Substitutions in a nanobody directed at an Actinomycetota thioredoxin

An arginine projects from a loop of the target, a thioredoxin from Actinomycetota, at a site that also spans strand and helix. All structures and outcomes described here are model-based predictions, and none has been checked by experiment.

Target sequence: MIELDAGTFEAAISDGPLLVDFWAPWCRPCKALEPILAELEATVPVAKLNVDDHPGLAARFDVLSIPTVTLFANGEPVSSLLGIRPKAHFTDWLTEVLPAAQVDADS

Starting nanobody sequence: QVQLVESGGGLVQVGGSLRLSCVVSGSILRFNTMGWYRQAPGKRREMVADIDNAGYAQYAGSVKGRFTISRDNAKKTSYLQMNNVKPEDTGVYYCRLVGRPSYWGQGTQVTVSS

Predicted starting complex, target first:
């Protein structure tokens, strides 16, 4: 799972569908989410962004709470899930949003 | 143009109940998480509840067990059922359609009085 920074973020979200985990080291639910996101990497690439190190990026994408997991496609956020959740919530979410992100090349 | 309109706010006595509605108009993606946030005077806007496209709900600890969020995708509406309200629940309640950009309603006032 790749850790993004200000220098790598734009390129990473432009290459195709990418889940970005907005997290912080003090966030226990964020850490508990990591194993679930590691399993999701079989379905879609996953990266993480430390919001303490990059508050400007968190603000730019309207991240009001952590953890927040946002699906990006073609440089644009498509949908977000908020807070820690069982894997089934993420897989149910992606079943609908991931195909929409891959079909909508203009977004 | 996407618009969110809250309704159902008003005055409610401590221990009472109130139901807020948020109707989404215009073109929307049914895949978006919908949420309710609140802001008391002099405080930051805080999350109250959200519900994703699959119907899974989450709550702030301060409202868990008292408030229930639901959504009706056919009516493009989110509901917040507020039970056993407390003075600290007083504030302006905003609905949110989570995305880029997030869409926000104008807010509806909830005032809890004894």
């Amino acid at each position: 799972m790749i850790e993004l920074d200000a220098g790598t973020f734009e390129a990473a979200i432009s290459d195709g569908p990418l889940l970005v985990d907005f997290w912080a080291p003090w966030c226990r639910p964020c850490k508990a989410l990591e194993p679930i996101l590691a399993e999701l990497e079989a379905t879609v690439p996953v990266a993480k962004l430390n919001v303490d190190d990059h508050p400007g990026l968190a603000a730019r994408f309207d991240v009001l709470s952590i953890p927040t997991v946002t699906l990006f496609a073609n440089g644009e956020p498509v949908s977000s899930l908020l807070g820690i959740r069982p894997k089934a919530h993420f897989t149910d979410w992606l079943t609908e949003v991931l195909p929409a992100a891959q079909v909508d090349a203009d977004s | 143009q996407v618009q969110l309109v809250e309704s159902g706010g008003g005055l409610v006595q401590v221990g009472g109940s109130l139901r807020l509605s948020c109707v989404v108009s215009g073109s929307i993606l049914r895949f978006n998480t919908m949420g309710w946030y609140r802001q008391a005077p002099g405080k930051r806007r805080e999350m109250v509840a959200d519900i994703d496209n699959a119907g899974y709900a989450q709550y702030a600890g301060s409202v868990k067990g008292r408030f229930t969020i639901s959504r009706d995708n056919a009516k493009k509406t989110s509901y917040l059922q507020m039970n056993n309200v407390k003075p600290e629940d007083t504030g302006v309640y905003y609905c949110r359609l989570v995305g880029r950009p997030s869409y926000w309603g104008q807010g509806t006032q909830v005032t809890v009085s004894s």

Residues are numbered sequentially along each chain, not by an antibody scheme. The arginine is target R85, which initially forms salt bridges with D50 and D52 of the binder's CDR2. In CDR1, R30 pairs with target E96, and F31 lies against target E96, V97 and A100. In CDR3, R96 engages target D62 and L64, V98 rests on target L82, and R100 meets target E76 and P77. Each variant is made from the running best and compared with it.

(1) Here A57P raises predicted binding. Neither alanine nor proline at this CDR2 position keeps a steady contact with the target, and the only new feature, binder R100 approaching the like-charged target R60, does not explain the gain. Proline restricts the backbone and may steady the loop. A57P is carried forward.

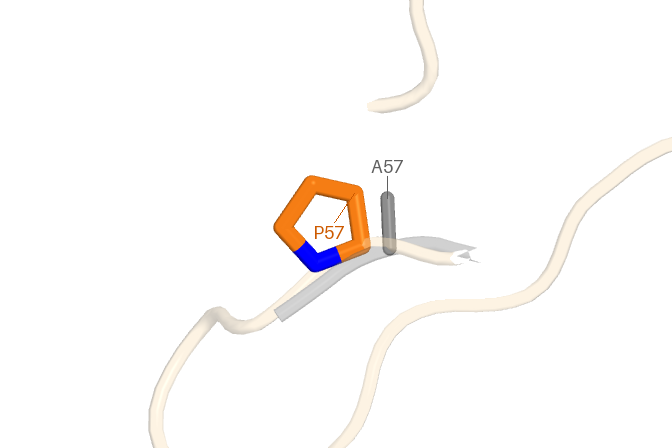
A57P, with no target residue near enough to draw; in the close-ups, old side chains are gray, new ones orange and target residues blue. Here and below, any dashes link polar atoms that lie close in one sampled model; only those that persist from model to model count as bonds in the text.

(2) In essence, F31A, T33I, D50T and Y56H together push predicted binding sharply downward. The variant has no reliable docked position. It gives up the ring that lies on target E96 and V97, the T33 hydroxyl that bonds to the target S80 backbone, the charge that pairs with target R85, and the tyrosine that meets target H89 and D92. Any of these losses could contribute.

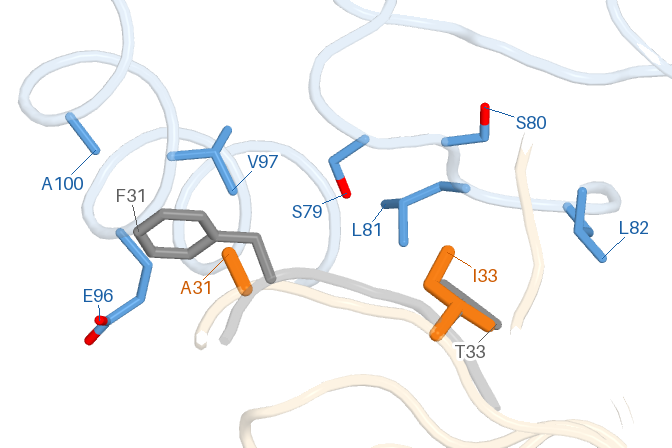
F31A and T33I laid onto the earlier pose, with target S79, S80, E96 and V97.

(3) As for A54R, predicted binding suffers greatly. The CDR2 alanine only grazes target D92, and although arginine would seem to suit that acid, the complex can no longer be modelled with confidence. The long side chain may lack room in this arrangement. The running best remains variant 1.

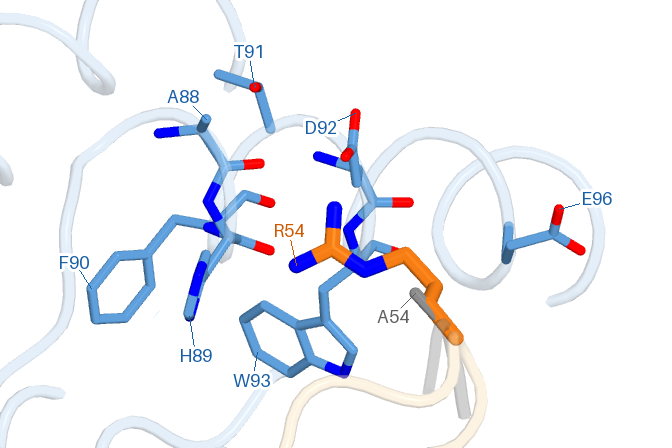
A54R laid onto the earlier pose, with target H89, D92, W93 and E96.

(4) Per the model, N53Y, A54R, G99D and P101G together probably boost affinity for the target. The binder shifts position. Where N53 made only glancing contact, Y53 packs against target L81, H89 and W93 and hydrogen-bonds to the backbone of the latter two. R54 now lies on target H89 and forms a salt bridge with target D92, while D99 and G101 in CDR3 make little or no contact. Binder F31 gains target W93, though it and T33 lose their hydrogen bonds to the target strand. The contrast with variant 3 suggests that R54 needs the accompanying changes to fit. All four are carried forward.

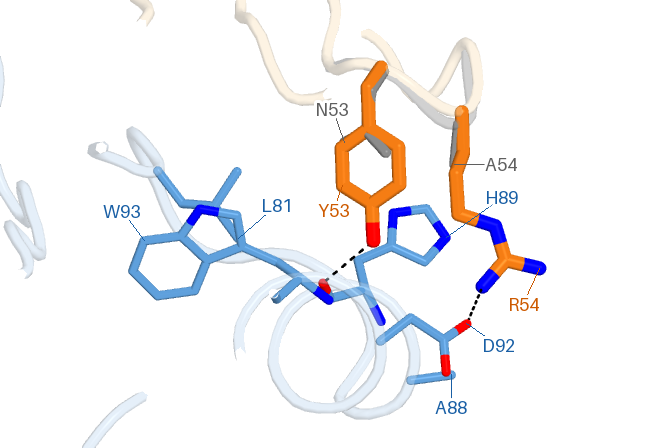
N53Y and A54R, with the old binder laid onto the new pose beside target L81, H89, D92 and W93.

(5) With Y53H and V98H, the modelled hold of the binder on the target loosens greatly. H53 only brushes target W93 and E96, giving up the packing and backbone hydrogen bonds of the tyrosine. H98 bonds to target S80 but lacks the valine's contact with target L82. Polar rings may be poor replacements beside these hydrophobic side chains. Variant 4 stays the running best.

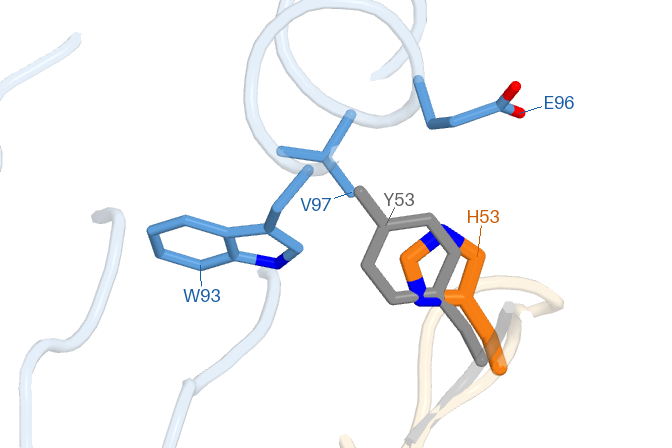
Y53H, with the old binder laid onto the new pose beside target W93, E96 and V97.

(6) Here F31Y and V98F raise predicted binding. F98 covers target S80 as well as L82, plausibly because a ring spans more of the strand than valine does. Y31 trades target W93 for V97, keeps E96 and regains the backbone hydrogen bond to target S79. Binder Y53 now hydrogen-bonds to target E96, and the salt bridge to target R85 passes from binder D50 to D52. Both substitutions are kept, with their separate shares unknown.

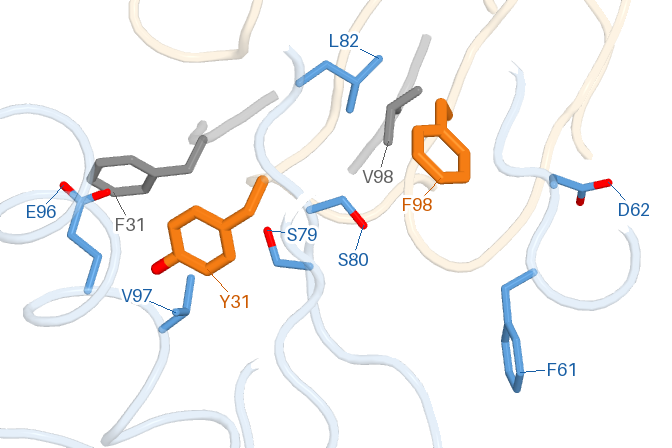
F31Y and V98F, with target S79, S80, L82, E96 and V97.

(7) Taken together, L29S, R54E, F98V and D99E drive predicted binding far downward. R54, which in the running best packs on target D92 and pairs with target E96, becomes an acid close to D92, where repulsion is likely. V98 keeps target L82 but no longer covers S80. E99 gains a backbone hydrogen bond to target S80, which evidently does not compensate, and position 29 loses only a faint contact with target V78. Variant 6 remains the running best.

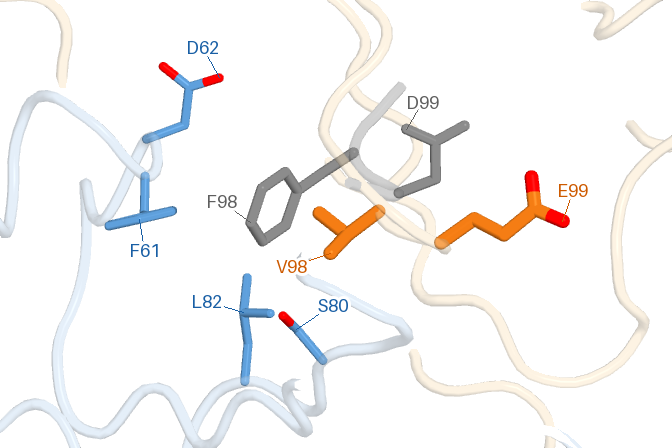
F98V and D99E, with target F61, D62, S80 and L82.

(8) In the case of Y56N and G101S, predicted binding suffers heavily. The CDR2 tyrosine lies against target R85 and H89, both good partners for a flat ring, whereas asparagine scarcely reaches H89. Position 101 only skims target D62 as either residue. Lost ring packing is the more visible explanation, though serine could also constrain CDR3. Neither is kept.

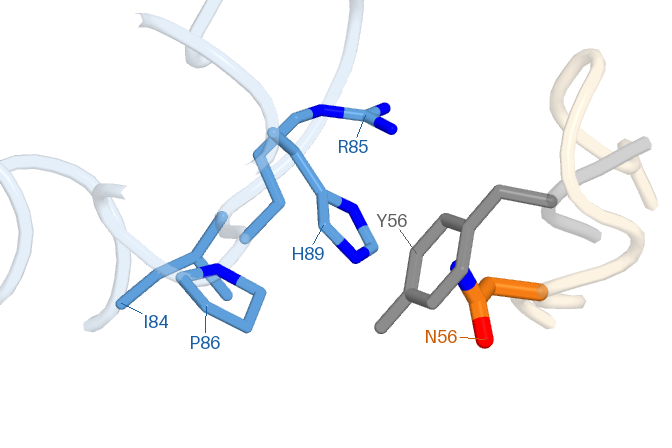
Y56N, with target I84, R85, P86 and H89.

(9) According to the model, R96M and F98L probably lower affinity by a wide margin. Methionine preserves packing on target L64, but its side chain cannot donate the arginine's hydrogen bond to the target D62 backbone. Leucine retains target L82 without covering S80. Binder R54 also loses its contacts with target D92 and E96. Hydrophobic bulk alone appears insufficient at one or both CDR3 positions, and the pair is discarded.

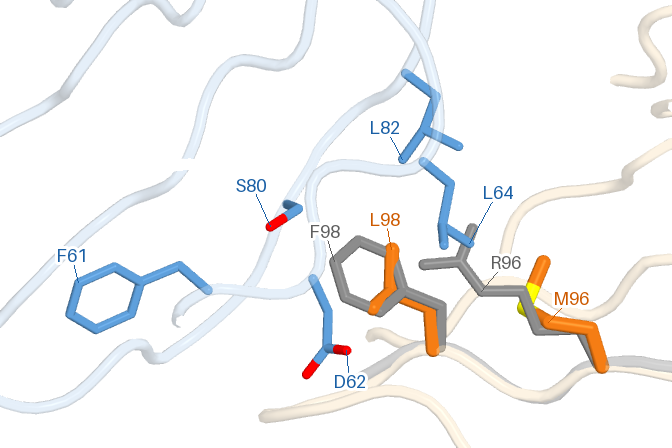
R96M and F98L, with target D62, L64, S80 and L82.

(10) With Q58V, the predicted hold on the target loosens. The CDR2 glutamine hardly meets target L82 and G83, whereas valine packs on both, and binder M47 and D50 also reach L82. However, CDR3 loses the packing of R96 on target L64, F98 on target L82 and R100 on target P77. The local gain seems to come at the expense of more useful contacts, and Q58 is retained.

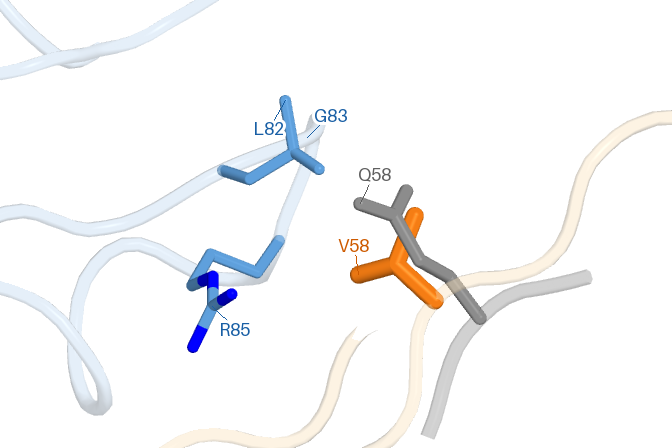
Q58V, with target L82, G83 and R85.

(11) Here Y31K, Y56W, Q58L and D99E lower predicted binding severely. No dependable complex emerges, so the new contacts cannot be read. The substitutions replace the tyrosine on target E96 and V97, enlarge the ring on target R85 and H89, and alter two marginal positions. The cause cannot be singled out, and none is carried forward.

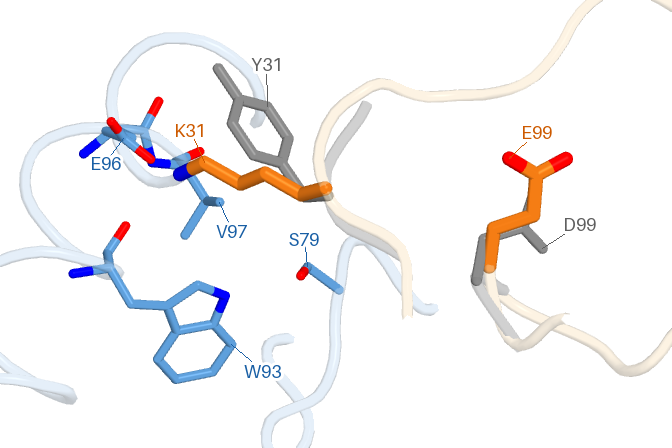
Y31K and D99E laid onto the earlier pose, with target S79, W93, E96 and V97.

(12) On its own, R100E pushes predicted binding steeply downward. The CDR3 arginine lies along target P77 and V78, while glutamate makes only slight contact with P77. Binder Y53 also loses its hydrogen bond to target E96. The shorter side chain probably covers less of the strand, and its charge may sit badly near target E76. R100 is retained.

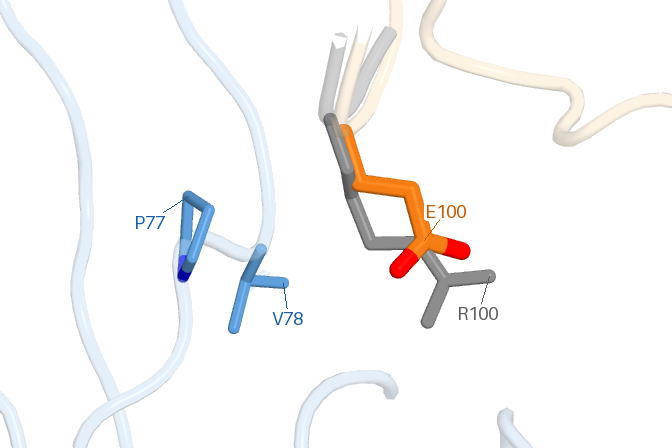
R100E, with target P77 and V78.

(13) On the matter of Y31K and Y53Q, predicted binding suffers greatly. The model cannot place this variant with confidence. Both tyrosines rest on the target helix, Y31 against E96 and V97, and Y53 against W93 and E96. Flexible polar side chains presumably cannot supply the same broad surface, even though lysine complements the charge of that glutamate. Both tyrosines stay.

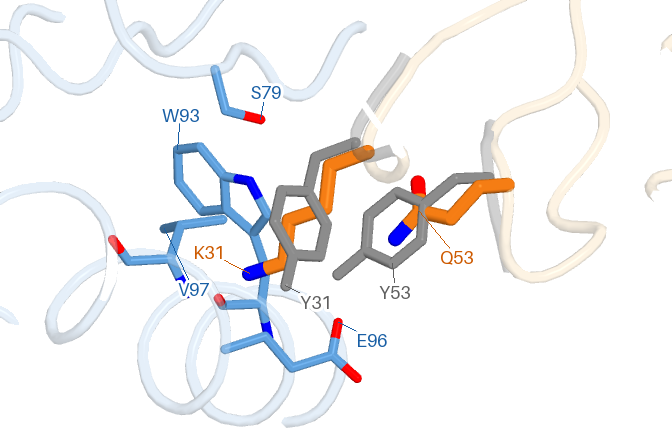
Y31K and Y53Q laid onto the earlier pose, with target S79, W93, E96 and V97.

(14) Per the model, L29S and Y31K probably lower affinity substantially. Again there is no reliable docked position. Because L29 only grazes target V78, losing the ring on target E96 and V97 is the likelier cause, consistent with variants 11 and 13, although Y31K is not tested alone. The running best is unchanged.

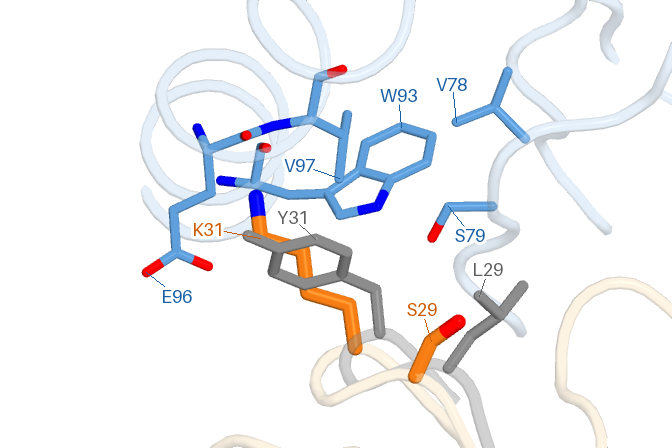
L29S and Y31K laid onto the earlier pose, with target V78, S79, E96 and V97.

(15) With R96S and R100K, the computed hold on the target loosens markedly. Serine keeps no steady contact where R96 reached target D62 and L64. Lysine preserves the charge at position 100 and the packing on target P77, but misses V78. Hydrogen bonds from binder Y31 and Y53 also disappear. The reach and flat tip of arginine may matter at either position, and both arginines are retained.

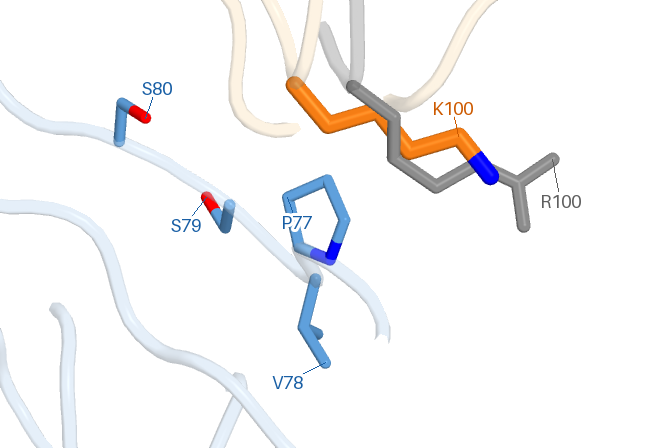
R100K, with target P77, V78, S79 and S80.

(16) Here L29D and Y31H raise predicted binding. Histidine keeps a ring against target E96 and V97 and adds a hydrogen bond to E96, while the backbone bond to target S79 is lost. D29 has no steady target contact, and binder S102 stops packing on target D62. A ring that also bonds to the glutamate is a plausible source of the gain, but an indirect effect of D29 cannot be excluded. Both are kept.

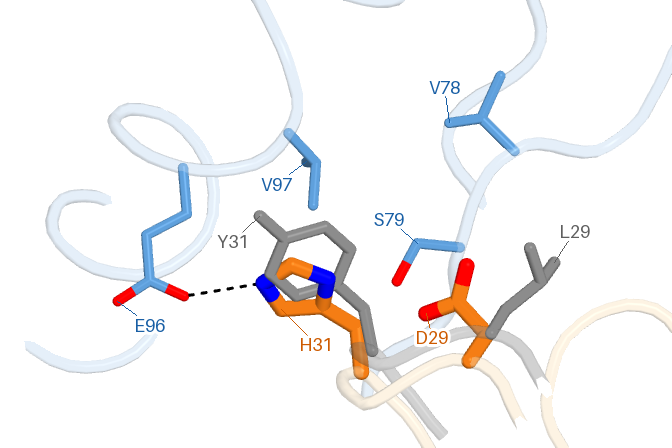
L29D and Y31H, with target V78, S79, E96 and V97.

Variant 16 is the best design overall, with a confidently modelled interface and predicted binding far above that of the start. It carries L29D, F31H, N53Y, A54R, A57P, V98F, G99D and P101G.

Final nanobody sequence: QVQLVESGGGLVQVGGSLRLSCVVSGSIDRHNTMGWYRQAPGKRREMVADIDYRGYPQYAGSVKGRFTISRDNAKKTSYLQMNNVKPEDTGVYYCRLFDRGSYWGQGTQVTVSS

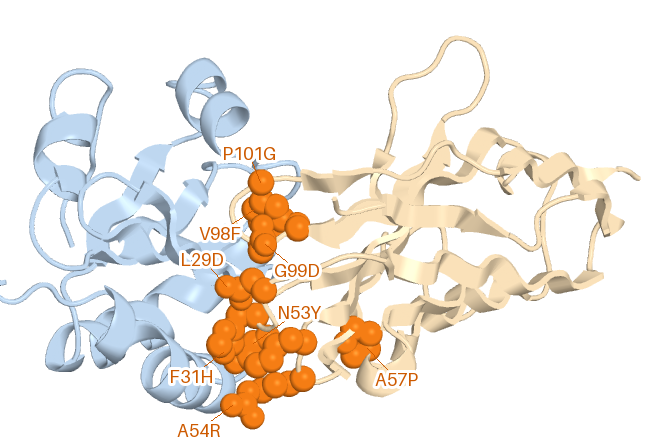
The final complex, with the target in pale blue, the binder in pale orange and side chains that differ from the start as orange spheres.

On the target helix, the predictions favor rings supported by positive charge. Binder position 31 suits a ring over target E96 and V97, such as histidine, and position 53 suits tyrosine against target W93. Binder R30 and R54 pair with target E96, although R54 is favored only in the company of the other variant 4 substitutions. At target R85, the favored arrangement is an acid at binder position 52 and a tyrosine at 56 that extends over target P86 and H89.

Along the target strand and neighboring loop, the predictions favor phenylalanine at binder position 98 over target S80 and L82, arginine at 100 along target P77 and V78, and arginine at 96 against target D62 and L64. Framework Y37 and W104 also pack on target L64. Proline at binder position 57 helps without steady contact.

The predictions disfavor glutamate at binder position 100 and valine at 58, each tested alone. On the weaker evidence of combined substitutions, they also argue against an acid at 54, lysine or alanine at 31, smaller side chains at 53, 56 and 98, and the loss of arginine at 96.